# Designing a minibinder for a putative nickel-responsive regulator

The starting design is a 64-residue minibinder, set against a putative nickel-responsive regulator from Pseudomonadota. Proteins of this family typically control genes in response to nickel. Every structure and ranking below was computed by a prediction model; no experiment has tested any of them.

Target sequence: MTRPDDLTRFSVSLPNALLEELDRKVAQTGYASRSEYIRDLLREQLVEESWEEGKGQVFGVLTIVYDHHQPGLATRIMDVQHHHHAGVRCTTHLHIDHDHCLEAIILEGPPEEVEGMAASLKGLKGVRLARLTRAGRVDY

Starting binder sequence: GRRRYRFEEEFEADNPYGVAYRLNDFIVEKLLEFLGSERYDISSYVERLSDNRYKLTLIIEERR

Computed backbone of the complex, before any changes:
């Protein structure tokens, strides 16, 4: 979304101790620069606010690990997805080992529908993990 | 031309939960700027390279 002619440079002053903590975080998380780290922090905060305010459509990345031997589980997973207003944009499957499958599901919809789907899947017998990460398009 | 982005990452994970957390983080990290746009198609997959090594691929392509 950002184009080269939309970029603005600015500077900030920080107390030395806070700057040291910033640099430690940048190094620990593998960002190439302070600017890159700060940009992502701001975007993460804006996404979180969008989720809490319930504005329009948000995105979530839901990763589930489930027992593929659990009777009827695949049908119940599909039923949960059908009963929620959250749209599935993409699904990635992996057989992790002899007993478990992993699915990564990219969801789009109102925050309550995305969270509702995640909660419903987490509650199914045989689902061992349901991790939802809040995401969203940031137009800034 | 149409813009197309391909992101790949190899990683190690010792258990199913490690794979799940890493895949989740990878998708979120790469997709933030593209989510919500109907201009892009998204494809992803995971390939198991060995007992504890995996390769993640994410393809984001501008829709015609």

In the predicted complex, the binder lays its first helix and second strand across the target. Along the helix, Tyr17 and Tyr21 cover the target's Arg128, Leu129 and Arg131, while Val19, Leu23, Ile27, Val28 and Leu31 meet a greasy surface that includes the target's Val61, Leu102, Ala104 and Ile106. Asn24 hydrogen-bonds to the target's Val61, Thr63, Arg131 and Thr133, and Asp25 forms a salt bridge with Arg131. On the strand, Ser44 pairs with the target's Thr92, and Val46 packs against Thr92 and Leu94.

This design is the first incumbent. Each mutant is compared with the incumbent of the moment and replaces it only by ranking better.

## 1. Leu32Arg/Glu33Gln

Problem: Two neighbours near the end of the binder's first helix become polar, one of them positively charged. Does the mutant improve on the start?

Solution: It ranks better and becomes the incumbent. Neither original side chain has a steady target contact. Arg32 now forms a salt bridge with the target's Asp40, while Gln33 still finds no steady partner. The opposite charges of Arg32 and Asp40 probably help, though the pair was not separated.

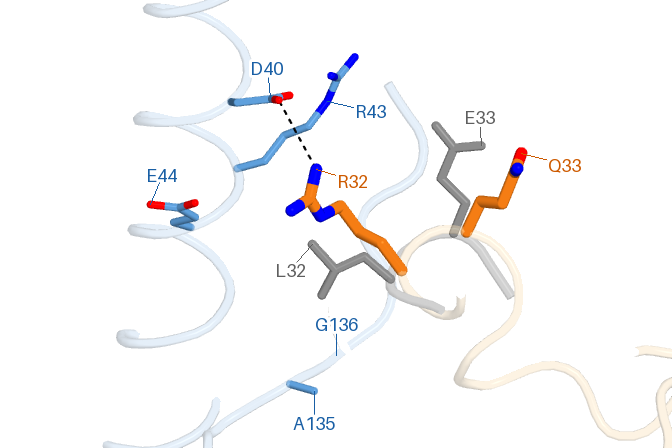
Close-up of Leu32Arg/Glu33Gln, with the old side chains gray, the new ones orange and the target's Asp40, Arg43, Glu44, Ala135 and Gly136 blue. Dashes in these pictures mark polar contacts in a single prediction; a bond that most other predictions lack is treated as absent in the text.

## 2. Tyr17Phe

Problem: Early in the first helix, a tyrosine loses its hydroxyl but keeps its ring. Does the hydroxyl matter here?

Solution: Hardly, by this prediction: the mutant ranks about level, and the incumbent stays. Tyr17 packs against the target's Arg128 and Leu129, and Phe17 does the same. The shared aromatic ring probably supplies most of what this position offers.

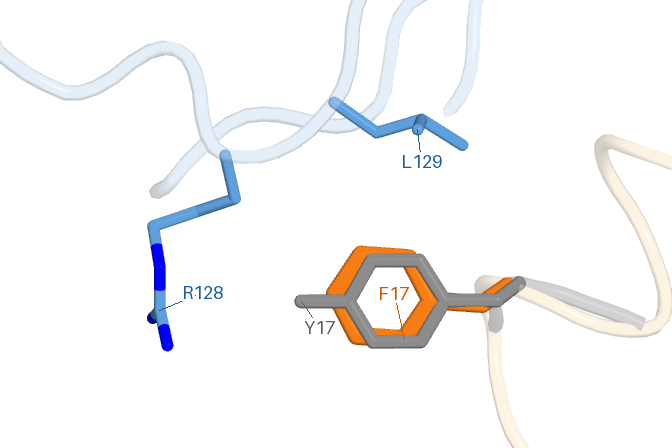
Close-up of Tyr17Phe beside the target's Arg128 and Leu129.

## 3. Val28Met/Arg48Ala

Problem: One substitution lengthens a greasy side chain in the middle of the helix; the other cuts an arginine on the second strand down to a methyl group. What happens to the ranking?

Solution: This mutant is a poorer predicted binder, so the incumbent stays. In the incumbent, Val28 packs against the target's Val61 and Thr133, and the Arg48 side chain hydrogen-bonds to the backbone of Ile96. The mutant's pose is too uncertain to say what replaces these contacts. Losing Arg48's polar group may contribute, but the two changes cannot be told apart.

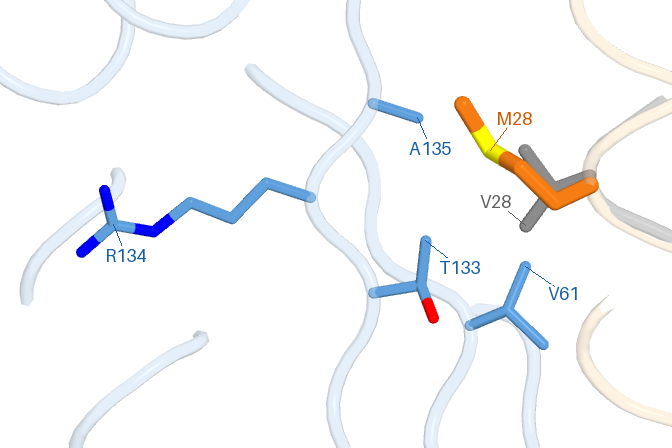
Close-up of Val28Met, with the target's Val61, Thr133, Arg134 and Ala135.

## 4. Tyr17Trp/Arg32Phe/Ser43Tyr

Problem: Three aromatic residues arrive together, two on the helix and one on the second strand. Arg32 gives up its charge. Is more ring surface an advantage?

Solution: Not in this combination: the modelled interaction gets weaker, and the incumbent is kept. Trp17 holds Leu129 but no longer packs on Arg128. Phe32 loses the salt bridge with the target's Asp40 and only grazes Arg43 and Gly136. Position 43 touches Cys90 lightly before and after. The lost charge pairing is a plausible cause, but no single substitution can be blamed.

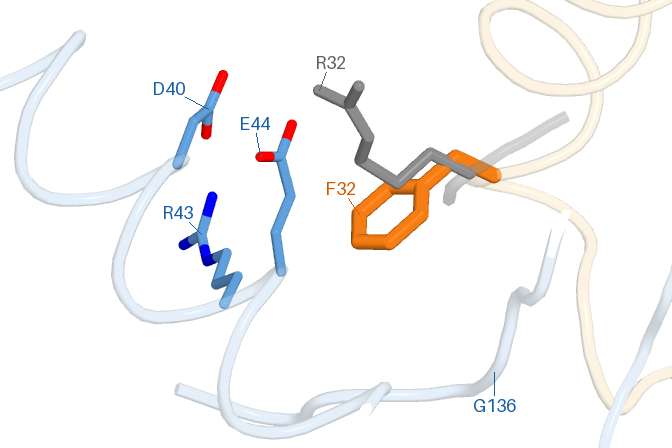
Close-up of Arg32Phe, with the target's Asp40, Arg43, Glu44 and Gly136.

## 5. Ser44Asn

Problem: On the second strand, a small polar residue is exchanged for a larger polar one. Can the strand absorb it?

Solution: Yes, it seems; predicted affinity is essentially unchanged and the incumbent remains. Ser44 hydrogen-bonds to the target's Thr92 through both its backbone and its side chain. Asn44 keeps the backbone bond, loses the side-chain one, and packs against Cys90 and Thr92. The new packing may offset the lost bond.

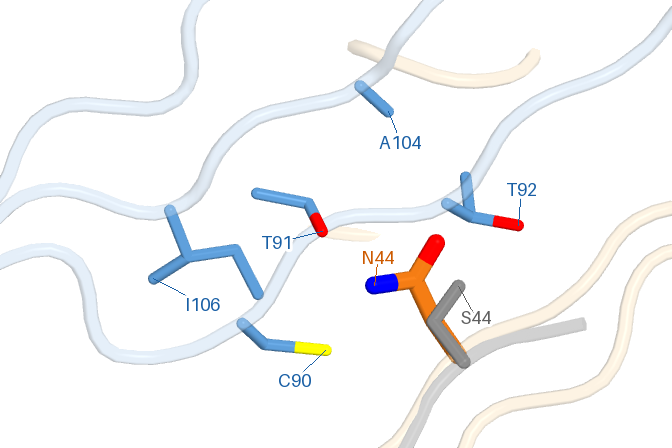
Close-up of Ser44Asn, with the target's Cys90, Thr91, Thr92, Ala104 and Ile106.

## 6. Val28Leu/Ser43Ile

Problem: Position 28 takes a slightly larger greasy side chain, and a strand serine also turns greasy. Does the added bulk pay?

Solution: The mutant is predicted to bind worse, leaving the incumbent in place. Val28 sits against the target's Val61 and Thr133; Leu28 shifts its packing to Ala135. Ser43's light touch on Cys90 disappears with Ile43. The extra size at 28 may fit poorly, although the second substitution clouds the inference.

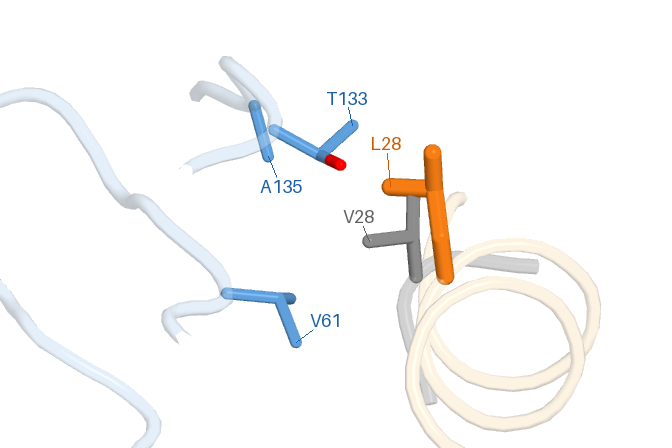
Close-up of Val28Leu, with the target's Val61, Thr133 and Ala135.

## 7. Leu35Thr

Problem: In the loop after the helix, a greasy leucine becomes a smaller, polar threonine. Is leucine essential?

Solution: Apparently not: the mutant ranks about the same, and the incumbent holds. Leu35 packs against the target's Phe59, Ala135 and Gly136. Thr35 instead packs on Val138 and Tyr140, and its side chain hydrogen-bonds to the backbone of Tyr140. One set of contacts seems to stand in for the other.

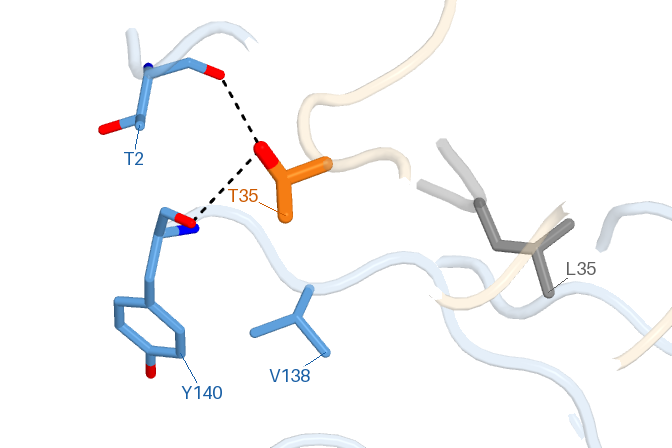
Close-up of Leu35Thr, the old binder laid onto the new pose, with the target's Thr2, Val138 and Tyr140.

## 8. Asn24Glu

Problem: A neutral residue in the middle of the helix gains a negative charge, with the target's Arg131 nearby. Does opposite charge win out?

Solution: No; predicted affinity decreases, and the incumbent stays. Asn24's side chain hydrogen-bonds to the backbone of Val61 and to Thr63 and Thr133, and it packs on Arg131. Glu24 gains a salt bridge with Arg131 and keeps a bond to Thr133, but loses those to Val61 and Thr63. A negative charge probably suits this mostly neutral spot poorly, even beside an arginine.

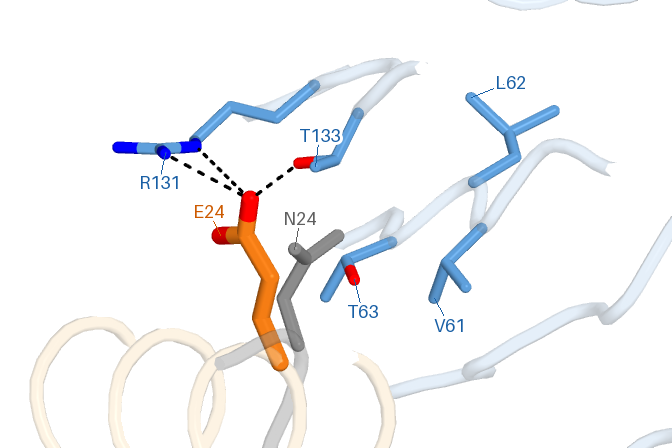
Close-up of Asn24Glu, with the target's Val61, Leu62, Thr63, Arg131 and Thr133.

## 9. Tyr45Gln

Problem: A strand tyrosine is swapped for glutamine, removing an aromatic ring. Does the interface notice?

Solution: Barely, if at all. The mutant ranks level with the incumbent, which is retained. Both Tyr45 and Gln45 make only slight contact with the target's Thr92, so there is little binding surface here to lose.

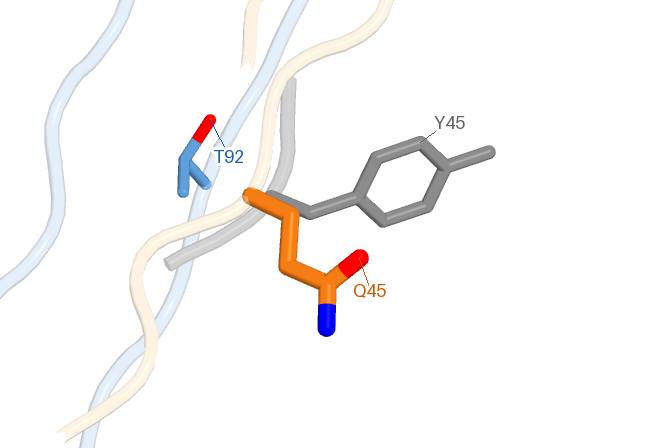
Close-up of Tyr45Gln beside the target's Thr92.

## 10. Asn24Gln

Problem: Position 24 is extended again, this time without a charge. Does the longer side chain still work?

Solution: It does about as well, and the incumbent stays. Gln24 keeps the hydrogen bonds to the backbone of Val61 and to Thr63 and Thr133, and adds bonds and packing around Arg131. These extras bring no predicted gain. Since Gln and Glu are similar in size, charge is the likelier problem with glutamate here.

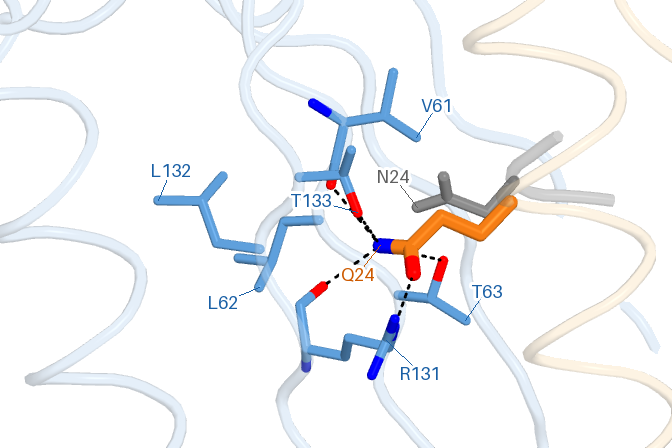
Close-up of Asn24Gln, with the target's Val61, Leu62, Thr63, Arg131, Leu132 and Thr133.

## 11. Tyr21Trp/Leu35Glu/Ser37Glu

Problem: A helix tyrosine becomes a larger aromatic, while two loop positions gain negative charges. How does the mutant rank?

Solution: It ranks worse, so the incumbent survives. Tyr21 packs on the target's Leu129 and Arg131, but Trp21 keeps only Arg131. Glu35 trades Phe59, Ala135 and Gly136 for Arg137 and Val138, and Glu37 still only brushes Arg137. Giving up greasy contact for charge at 35 may hurt, but the three effects are not separated.

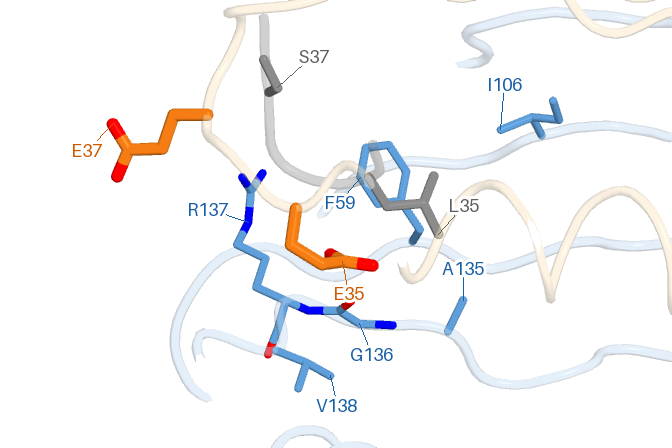
Close-up of Leu35Glu/Ser37Glu, with the target's Phe59, Ile106, Ala135, Gly136, Arg137 and Val138.

## 12. Ser37Ala/Tyr54Trp

Problem: A loop serine loses its hydroxyl, and a tyrosine on the third strand becomes tryptophan. Do these greasier side chains help?

Solution: The predicted ranking hardly moves, and the incumbent remains. Ala37 now packs on the target's Phe59, where Ser37 only grazes Arg89 and Arg137. Trp54 keeps Tyr54's contact with Leu94 and adds Ile96. The contacts do not explain why this extra packing earns nothing.

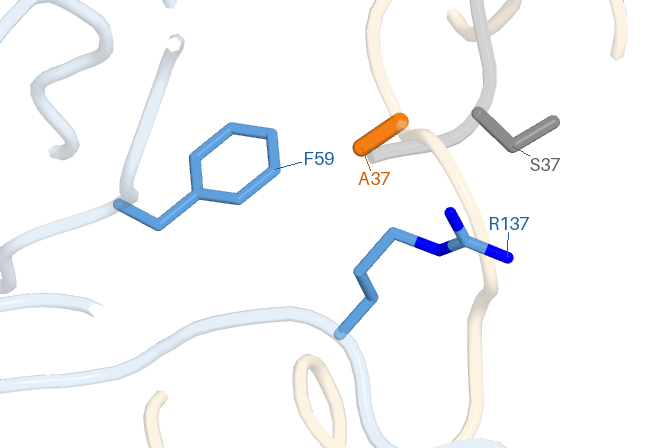
Close-up of Ser37Ala, with the target's Phe59 and Arg137.

## 13. Val28Ala

Problem: Position 28 is revisited, now with a smaller side chain and no other change. Is less greasy surface a loss?

Solution: On the contrary, it is a better predicted binder and takes over as the incumbent. Ala28 still packs against the target's Val61 and Thr133, as Val28 does. The smaller side chain probably fits more comfortably, in keeping with the poorer ranking of the mutants carrying Met or Leu here.

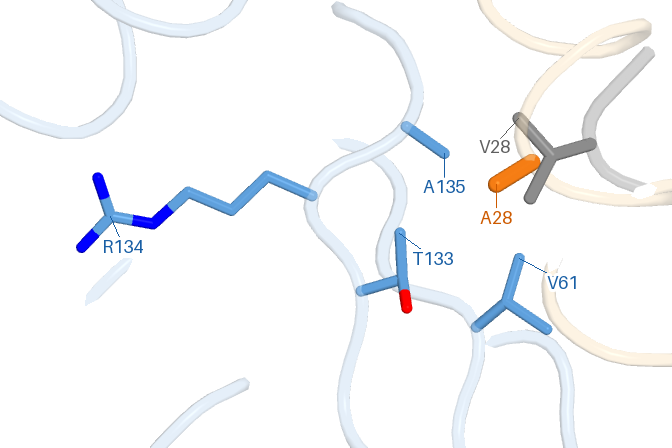
Close-up of Val28Ala, with the target's Val61, Thr133, Arg134 and Ala135.

## 14. Pro16Glu/Gln33Arg

Problem: A proline at the start of the helix becomes acidic, and a glutamine near its end becomes basic. Do two new charges help?

Solution: The modelled interaction weakens, and the incumbent stays. Glu16 gains a salt bridge with the target's Arg128 and packs on Val65 and Ile96, but loses His100. Gln33 packs on Arg43, whereas Arg33 has no steady contact. Like charges at Arg33 and the target's Arg43 may be part of the trouble, though the pair was tested only together.

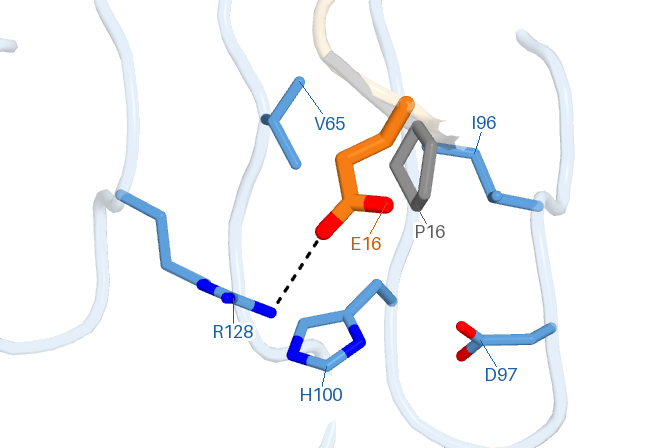
Close-up of Pro16Glu, with the target's Val65, Ile96, Asp97, His100 and Arg128.

## 15. Glu38Asn

Problem: A loop glutamate loses its charge. Does that change the predicted binding?

Solution: Not noticeably; the ranking is about even, and the incumbent is unchanged. Glu38 only skims the target's Val138, and Asn38 only skims Arg89 and Glu108. With such light contact either way, a small effect is unsurprising.

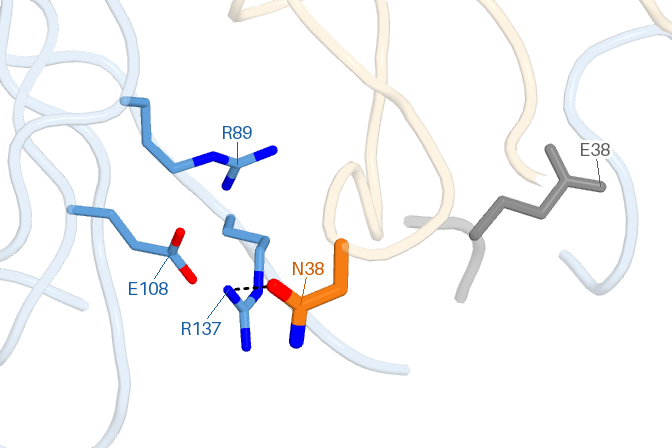
Close-up of Glu38Asn, the old binder laid onto the new pose, with the target's Arg89, Glu108 and Arg137.

## 16. Arg3Lys/Leu35Pro

Problem: One basic residue replaces another near the binder's start, and the loop leucine becomes proline. Is either side chain critical?

Solution: Neither appears so, as the mutant is predicted to bind about equally well. The incumbent stays. The binder's Arg3 lies close to the target's own Arg3, a like-charge contact that Lys3 does not keep. At 35, light touches on the target's Leu46, Val47 and Arg137 give way to equally light ones on Val138 and Asp139.

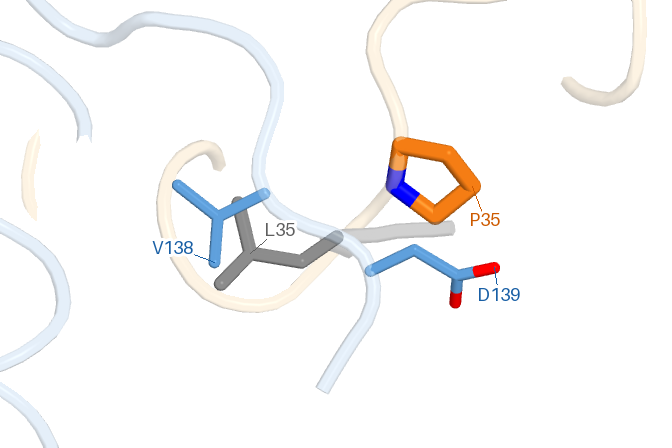
Close-up of Leu35Pro, the old binder laid onto the new pose, with the target's Val138 and Asp139.

## 17. Asn24Gly/Glu38Ser/Tyr40Ser

Problem: Three side chains shrink at once: one amid the helix's hydrogen bonds, two in the loop before the second strand. Can the binder afford it?

Solution: It can, by this prediction: the mutant ranks better and becomes the incumbent. Gly24 gives up Asn24's side-chain hydrogen bonds and only lightly touches the target's Val61, Thr63, Arg131 and Thr133. Ser38 gains a backbone hydrogen bond to Arg89, and Ser40 keeps the one Tyr40 already makes. The new loop bond may help, but the gain cannot be assigned to one substitution.

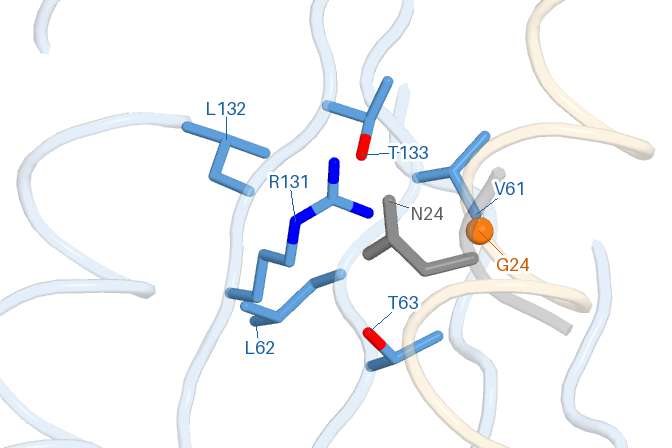
Close-up of Asn24Gly, with the target's Val61, Leu62, Thr63, Arg131, Leu132 and Thr133.

## 18. Glu29Arg

Problem: A helix residue near the target's Asp40 switches from negative to positive. Does reversing the charge improve the ranking?

Solution: It leaves predicted affinity about where it was, and the incumbent stays. Glu29 sits near Asp40, a like-charge pairing. Arg29 packs on Asp40 and Tyr31, and its side chain hydrogen-bonds to the backbone of Thr29. Meanwhile Ser38 loses its backbone bond to Arg89, which may offset the benefit.

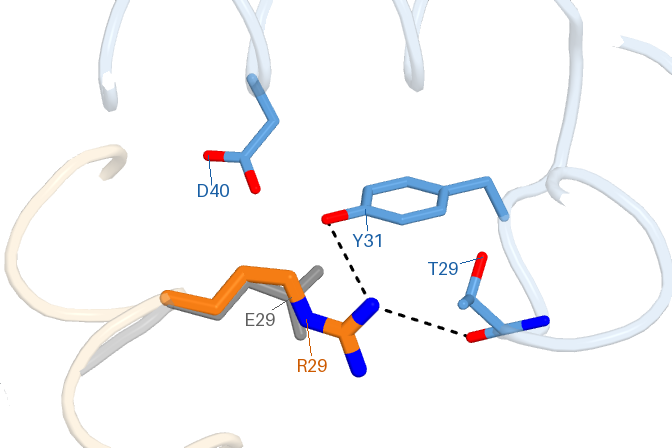
Close-up of Glu29Arg, with the target's Thr29, Tyr31 and Asp40.

## The overall best

The mutant from problem 17 is the overall best, and it ranks far better than the start. It carries Asn24Gly, Val28Ala, Leu32Arg, Glu33Gln, Glu38Ser and Tyr40Ser.

Final binder sequence: GRRRYRFEEEFEADNPYGVAYRLGDFIAEKLRQFLGSSRSDISSYVERLSDNRYKLTLIIEERR

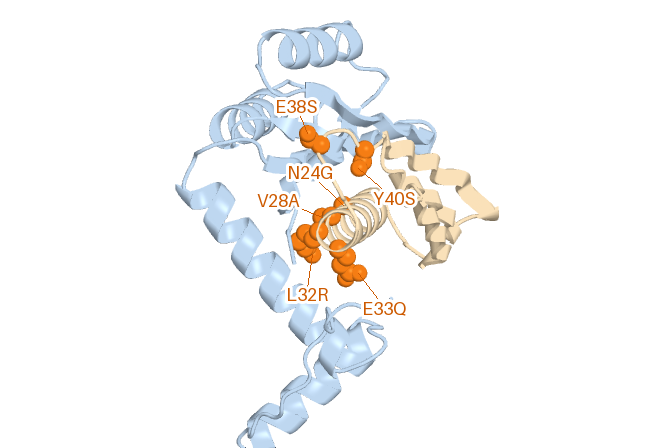
The whole final complex, with the target pale blue, the binder pale orange and the side chains that differ from the start shown as orange spheres.

## What this target wants from a binder

The predictions favor a helix that is greasy along its middle and positively charged near its end. Val19, Leu23, Ile27 and Leu31 supply greasy contacts to the target's Val61, Leu102, Ile106 and Ala135; they were never varied, so their importance is inferred from the model alone. Position 28 wants a small side chain: alanine ranks better than valine, while leucine and methionine appear only in poorer mutants that carry other changes.

At position 17, an aromatic ring suits the target's Arg128 and Leu129, and phenylalanine serves about as well as tyrosine. At 32, arginine can pair with the target's acidic Asp40 and Glu44; its benefit is likely but never isolated. Position 24 is best kept neutral. Glutamine matches asparagine and glycine appears in a better mutant, whereas glutamate ranks worse on its own.

On the second strand, position 44 should keep its backbone hydrogen bond to the target's Thr92, with a small or medium polar side chain. The loop is more forgiving: position 35 accepts threonine and, alongside another change, proline. Serines at 38 and 40 accompany a gain, with backbone hydrogen bonds to Arg89.

What to avoid is extra bulk at 28 and a negative charge at 24. More tentatively, the predictions also advise against losing the positive charge at 32, and against adding acids at 35 and 37 or a second arginine at 33 beside the target's Arg43. A new salt bridge or a larger contact surface is no guarantee of a better ranking.